Side-chain changes in a nanobody against a Hymenobacter DUF3427 domain-containing protein

The starting design was a 112-residue nanobody (VHH), modelled against a group of strands and nearby loops on a DUF3427 domain-containing protein from Hymenobacter. All structures and binding effects here were computed, and none was measured.

Target sequence: MKTLTVMYRPSRTYTSDSLIVNKLYSRRDLRELFAINDATINTGVFRPKGTNSVWLFVTEEKAADKIQYKDKLEGDILKWQGQLSGRTDKLIMSHATEHIELLVFYRHSKREYPSAAFRYLGRFEYESHQAGKPTSFLLVVNKE

Starting nanobody: EVQLVESGGGLVQAGGSLRLSCVASGISDGRNLGAWYRQPPGNERDWVATIVNGRTYYADSVKGRFTVSRDNAKNTLYLQMNSLEPEDTATYYCWDFSHNIWGQGTLVTVSS

Numbering is sequential along each chain, rather than following an antibody scheme. The nanobody's CDR2 covered target I77, E127 and V140, while CDR3 reached target Q68 and the strands carrying H129 and L138. Its framework contributed too: Y37 hydrogen-bonded to target E74 and K79, E44 formed a salt bridge with target K62, and R45, W47 and W102 lay against the target's loops. Every candidate was made by changing the parent sequence, meaning the best nanobody up to that point.

1. The first candidate combined T50→I and Y57→N in CDR2. Both original residues touched target I77, and Y57 also reached V140. The variant was predicted to have much lower affinity and was dropped. No reliable binding pose emerged. Swapping a ring for a small amide may have uncovered that hydrophobic patch, though T50→I could also have contributed.

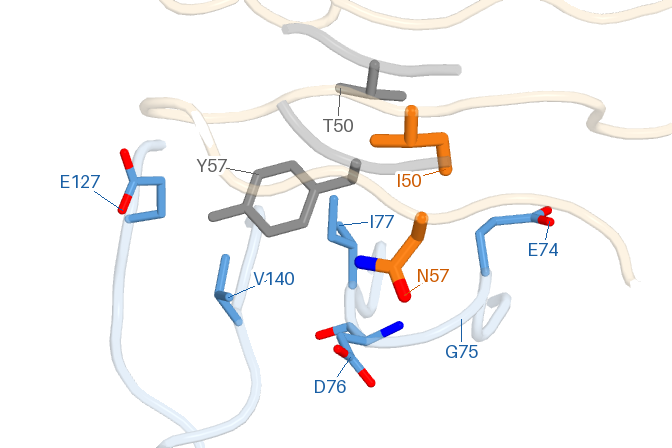
T50→I and Y57→N near target I77 and V140, with old side chains gray, new ones orange and target residues blue. These views use one predicted model apiece and draw its polar contacts as dashes; some don't hold up in repeat predictions, and the text doesn't count them.

2. Next came R55→K, Y57→N and F97→M. R55 formed a salt bridge with target E127, Y57 covered I77 and V140, and F97 in CDR3 lay across H129, Q130 and S136 through L138. The set was computed to be strongly unfavorable for binding, and the complex could not be modelled with confidence. Lysine kept the charge, so the loss of both aromatic rings seemed the likelier cause.

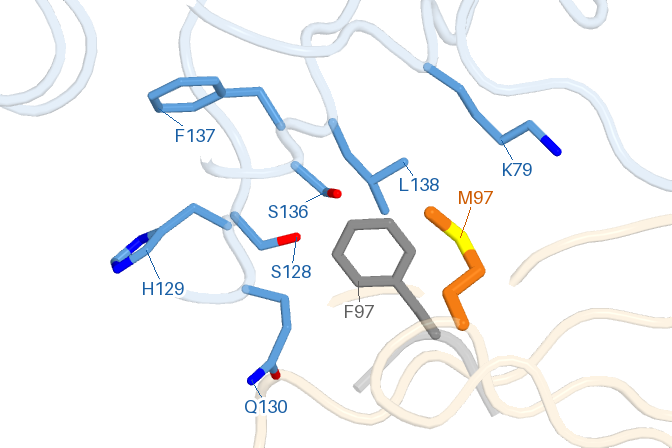
F97→M, overlaid on the parent's pose, near target H129, Q130 and L138.

3. N53→Y and R55→Y replaced a hydrogen-bonding residue and a salt-bridging one, both directed at target E127. The predicted hold on the target stayed about as it was, and the parent sequence was kept. However, the nanobody sat differently, with Y53 against target N22 and R119 and Y55 against N22 and K23. The tie therefore did not show that tyrosines suited the original site.

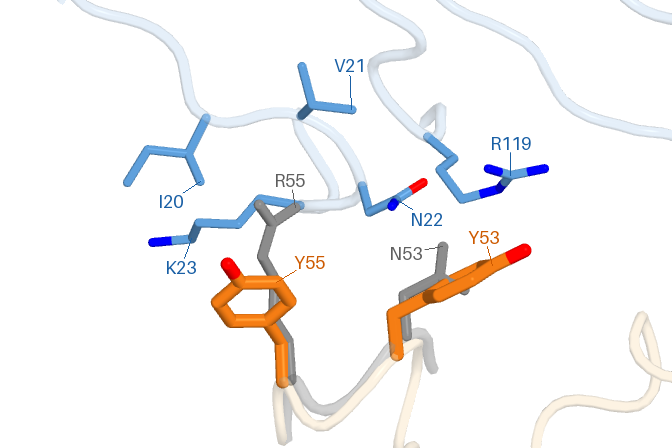
N53→Y and R55→Y near target N22, K23 and R119, with the old binder overlaid on the new pose.

4. This candidate carried V52→I, Y57→F and F97→W. V52 touched target E127, Y57 met I77 and V140, and F97 spanned the H129 and L138 strands. With these in the sequence, expected affinity was essentially unchanged, so none was kept. I52 additionally reached target L138, F57 added D76, and W97 traded F137 for S128. These conservative swaps apparently fitted without a net benefit.

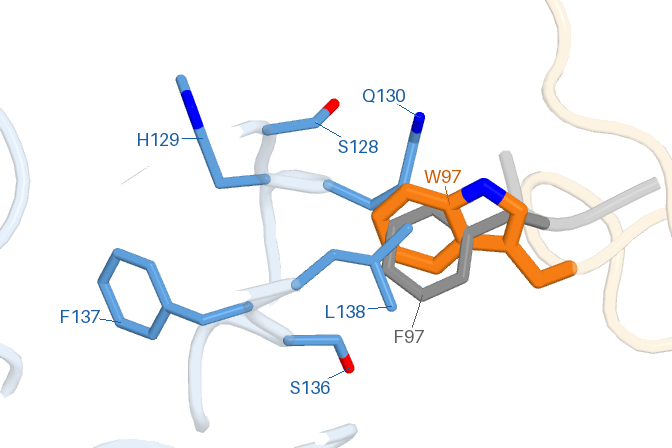
F97→W beside target S128, H129, Q130 and L138.

5. Y57→D and F97→Y altered the ring over target I77 and V140 and the ring beside H129 and L138. The models suggested a far less potent binder than the parent sequence, with no dependable pose. A carboxylate against hydrophobic residues, near acidic target D76, was a plausible cause, so the tyrosine at 97 could not be judged separately.

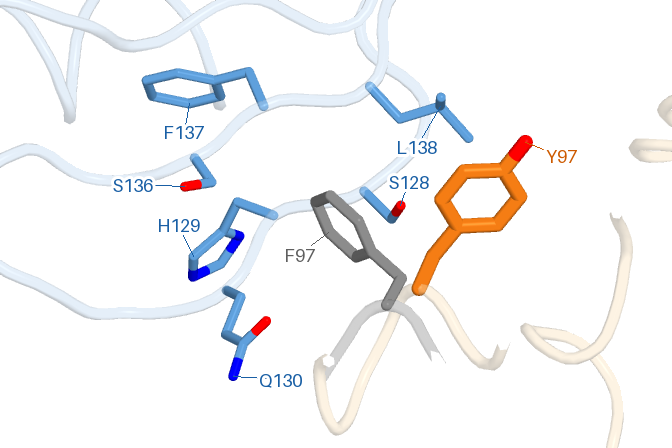
F97→Y near target H129, Q130, F137 and L138.

6. V52→G and F97→S changed a contact with target E127 and the broad contact around H129 and L138. Against the parent sequence, this variant lost heavily on predicted affinity. Its placement was uncertain. Both changes removed nonpolar bulk, probably leaving too little surface to meet the target's strands.

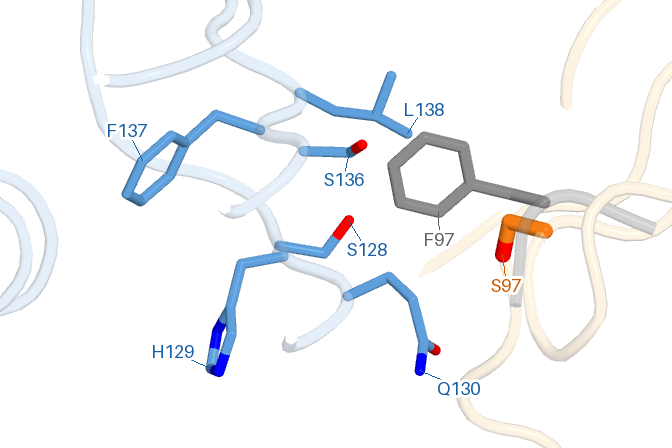
F97→S, superimposed on the parent's pose, near target H129, Q130 and L138.

7. N32→T, N53→Y and R55→Q were tried together. N32 in CDR1 only grazed target Q130, while N53 and R55 engaged E127. The variant was computed to be sharply affinity-lowering and gave no trustworthy pose. As in candidate 3, disturbing both partners of E127 may have unseated the original binding mode.

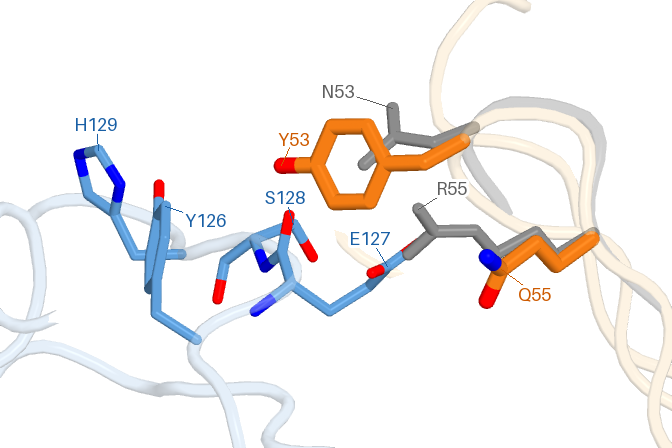
N53→Y and R55→Q, placed on the parent's pose, near target E127 and S128.

8. T50→R, F97→V and S98→L changed residues touching target I77, the H129 and L138 strands, and Q130, respectively. Together they were predicted to be very unfavorable for binding, and no convincing complex formed. A long, charged arginine beside I77 and a small valine in place of a ring were both plausible liabilities.

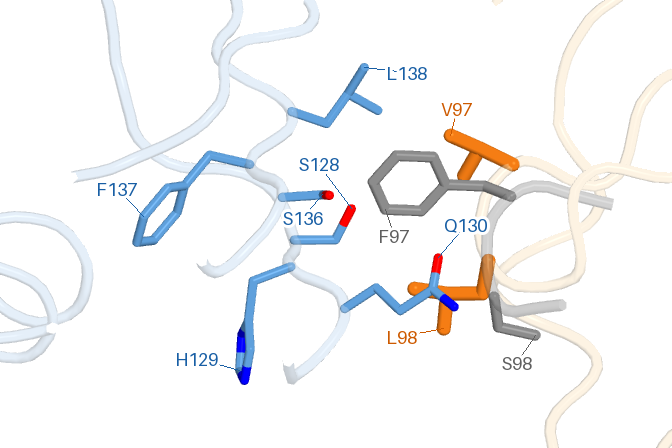
F97→V and S98→L near target H129, Q130 and L138.

9. V52→I and Y57→F returned without a change at 97. V52 had touched target E127, and Y57 had covered I77 and V140. The pair left the predicted hold tighter, and this became the parent sequence. I52 stayed against E127 and F57 added target D76, while binder N53 lost its snug contact with E127 but kept a hydrogen bond. More hydrophobic side chains may have suited this patch, although neither change was tested alone. Comparison with candidate 4 suggested that F97→W had cancelled the gain there.

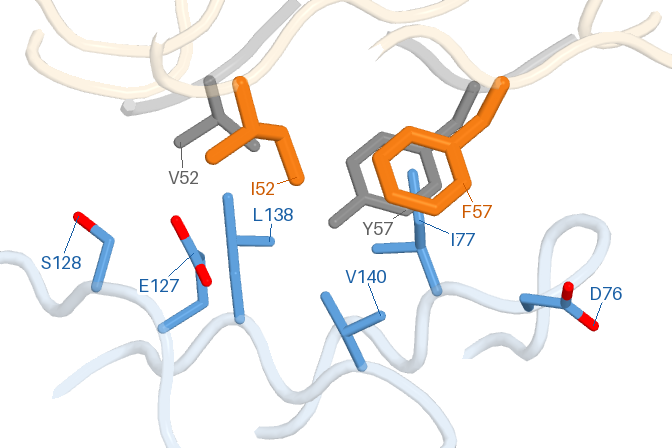
V52→I and Y57→F near target D76, I77, E127 and V140.

10. I52→W and N53→A both concerned target E127, which I52 touched and N53 hydrogen-bonded to. Once they were in the sequence, expected affinity was far lower and the pose unresolved. Tryptophan may have been too bulky, and alanine's side chain could not donate a hydrogen bond.

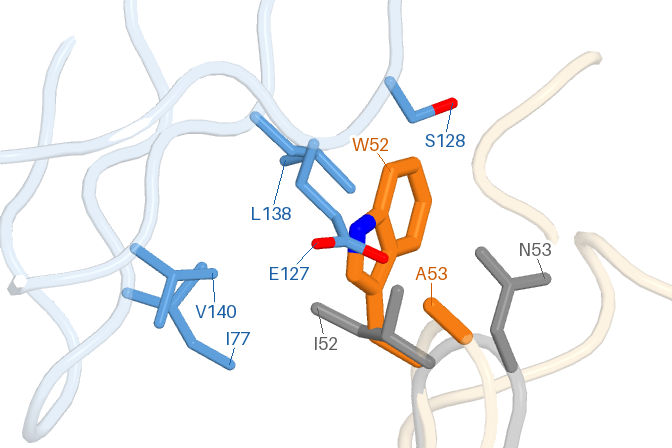
I52→W and N53→A, overlaid on the parent's pose, near target I77, E127 and L138.

11. The next set was N53→I, S98→Q and N100→Q. N53 hydrogen-bonded to target E127, while S98 and N100 in CDR3 just brushed Q130 and Q68, respectively. The prediction was a much less potent binder, with no credible pose. Losing the polar partner for E127 was one possible reason, though the longer CDR3 side chains could also have interfered.

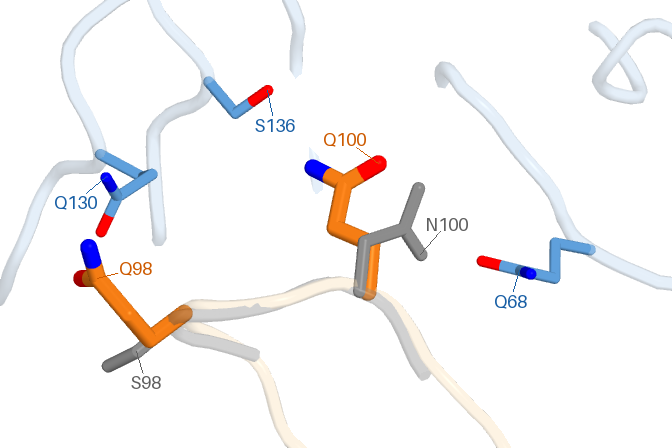
S98→Q and N100→Q, superimposed on the parent's pose, near target Q68 and Q130.

12. N53→E and F57→I changed the hydrogen-bond donor to target E127 and the ring over D76, I77 and V140. This variant lost to the parent sequence by a wide margin on computed affinity and could not be placed reliably. Glutamate would be expected to repel E127, and isoleucine, though hydrophobic, lacked the ring's flat face.

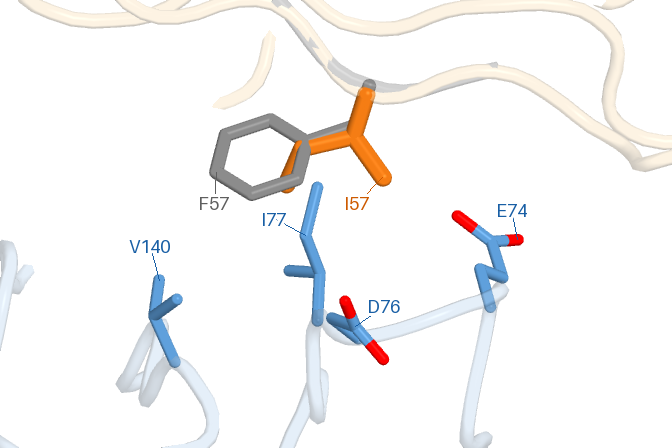
F57→I, placed on the parent's pose, near target D76, I77 and V140.

13. L33→I changed a CDR1 residue with no consistent target contact, and N53→K changed the residue hydrogen-bonded to target E127. The variant was predicted to be affinity-enhancing and became the parent sequence. I33 reached target L138, and K53 formed a salt bridge with E127 while hydrogen-bonding to its backbone. The backbone of binder S98 also gained a hydrogen bond to target Q130. Charge pairing and the added hydrophobic contact could each have helped.

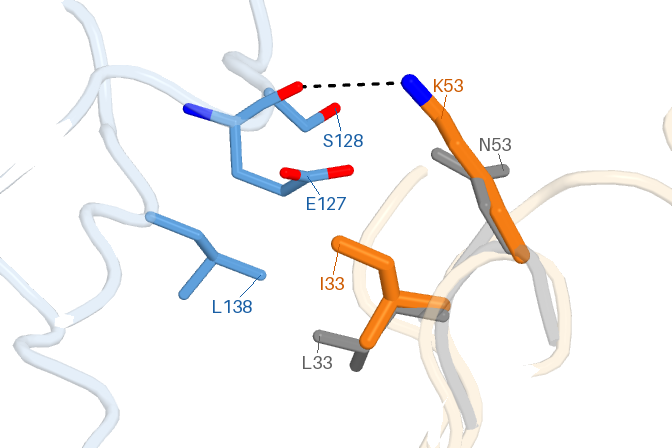
L33→I and N53→K near target E127, S128 and L138.

14. T50→L changed a contact with target I77, and K53→N reverted the lysine paired with E127. The combination was computed to be markedly unfavorable for binding and was discarded. L50 made no lasting contact and N53 scarcely reached E127, while binder I52 lost target I77 and binder F57 lost D76. Since asparagine had served at 53 before, leucine may have displaced CDR2, compounding the loss of the salt bridge.

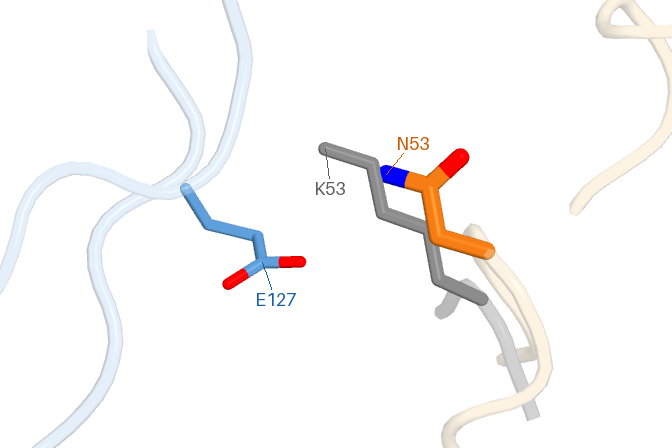
K53→N beside target E127.

15. S28→I was paired with F97→W. S28 in CDR1 had no regular target contact, while F97 now lay along target S128 through Q130, S136 and L138. The modelled hold stayed roughly as it was, so the parent sequence remained. I28 found no stable partner. W97 added target F137, a hydrogen bond to S128 and a backbone hydrogen bond to Q130. Those gains may have been offset, as binder K53 lost its bond to the E127 backbone and binder W95 lost contact with target K79.

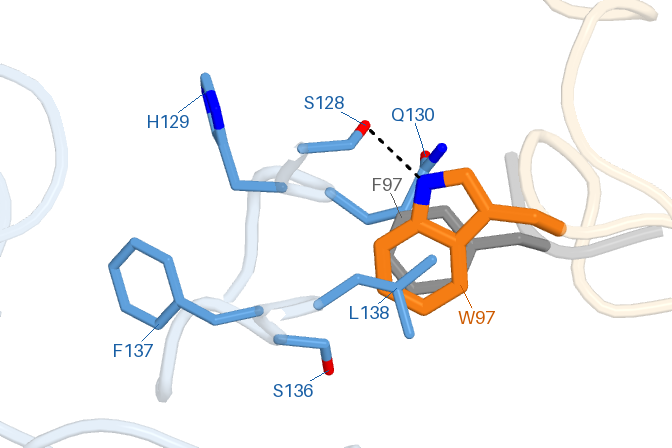
F97→W near target S128, Q130, F137 and L138.

16. N32→S and G34→L, at CDR1 positions without persistent target contacts, accompanied F97→W on the target's H129 and L138 strands. With all three in the sequence, predicted affinity was higher, and they were kept. Neither S32 nor L34 engaged the target steadily. W97's contacts and the losses at binder K53 and W95 matched candidate 15, and binder S98 also lost its backbone bond to target Q130. The contacts thus did not explain the gain, which may have come from CDR1 supporting the binding loops differently.

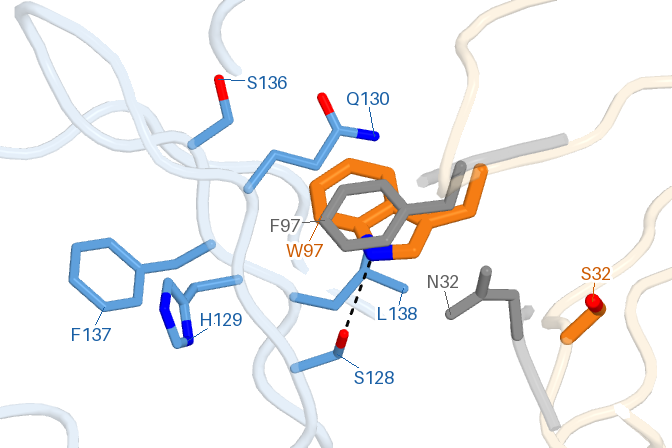
N32→S and F97→W, with target S128, H129, Q130 and L138.

Candidate 16 was the best overall, carrying N32→S, L33→I, G34→L, V52→I, N53→K, Y57→F and F97→W. It had a confidently modelled interface and was predicted to bind far better than the starting design.

Final nanobody: EVQLVESGGGLVQAGGSLRLSCVASGISDGRSILAWYRQPPGNERDWVATIIKGRTFYADSVKGRFTVSRDNAKNTLYLQMNSLEPEDTATYYCWDWSHNIWGQGTLVTVSS

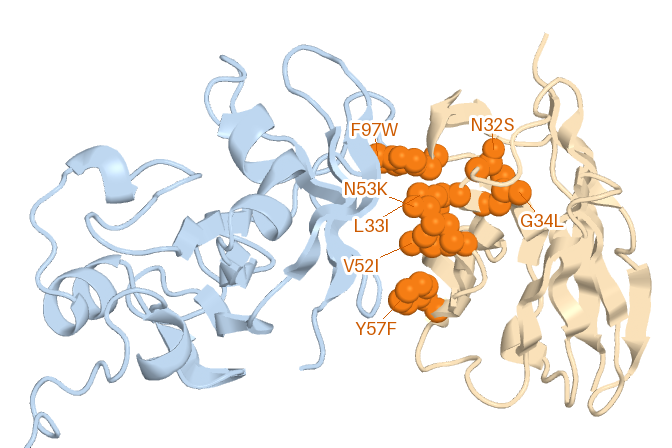
The final complex, with the target pale blue, the binder pale orange and side chains that differ from the start as orange spheres.

For this target, the predictions favored positive charges at binder 53 and 55 facing target E127, an aromatic ring at 57 over target I77 and V140, and phenylalanine or tryptophan at 97 across the target's H129 and L138 strands. Tryptophan featured in a gain only alongside N32→S and G34→L. The best design also had isoleucines at 52, against target I77 and E127, and at 33, against target L138. Binder Y37, E44, R45, W47, W95 and W102 supplied the rest of the interface and were never varied.

The predictions argued against enlarging T50, putting glycine or tryptophan at 52, using acidic or aliphatic residues at 53, and removing the ring at 57 or 97. Because changes always came in groups, these preferences remained inferences about the individual positions.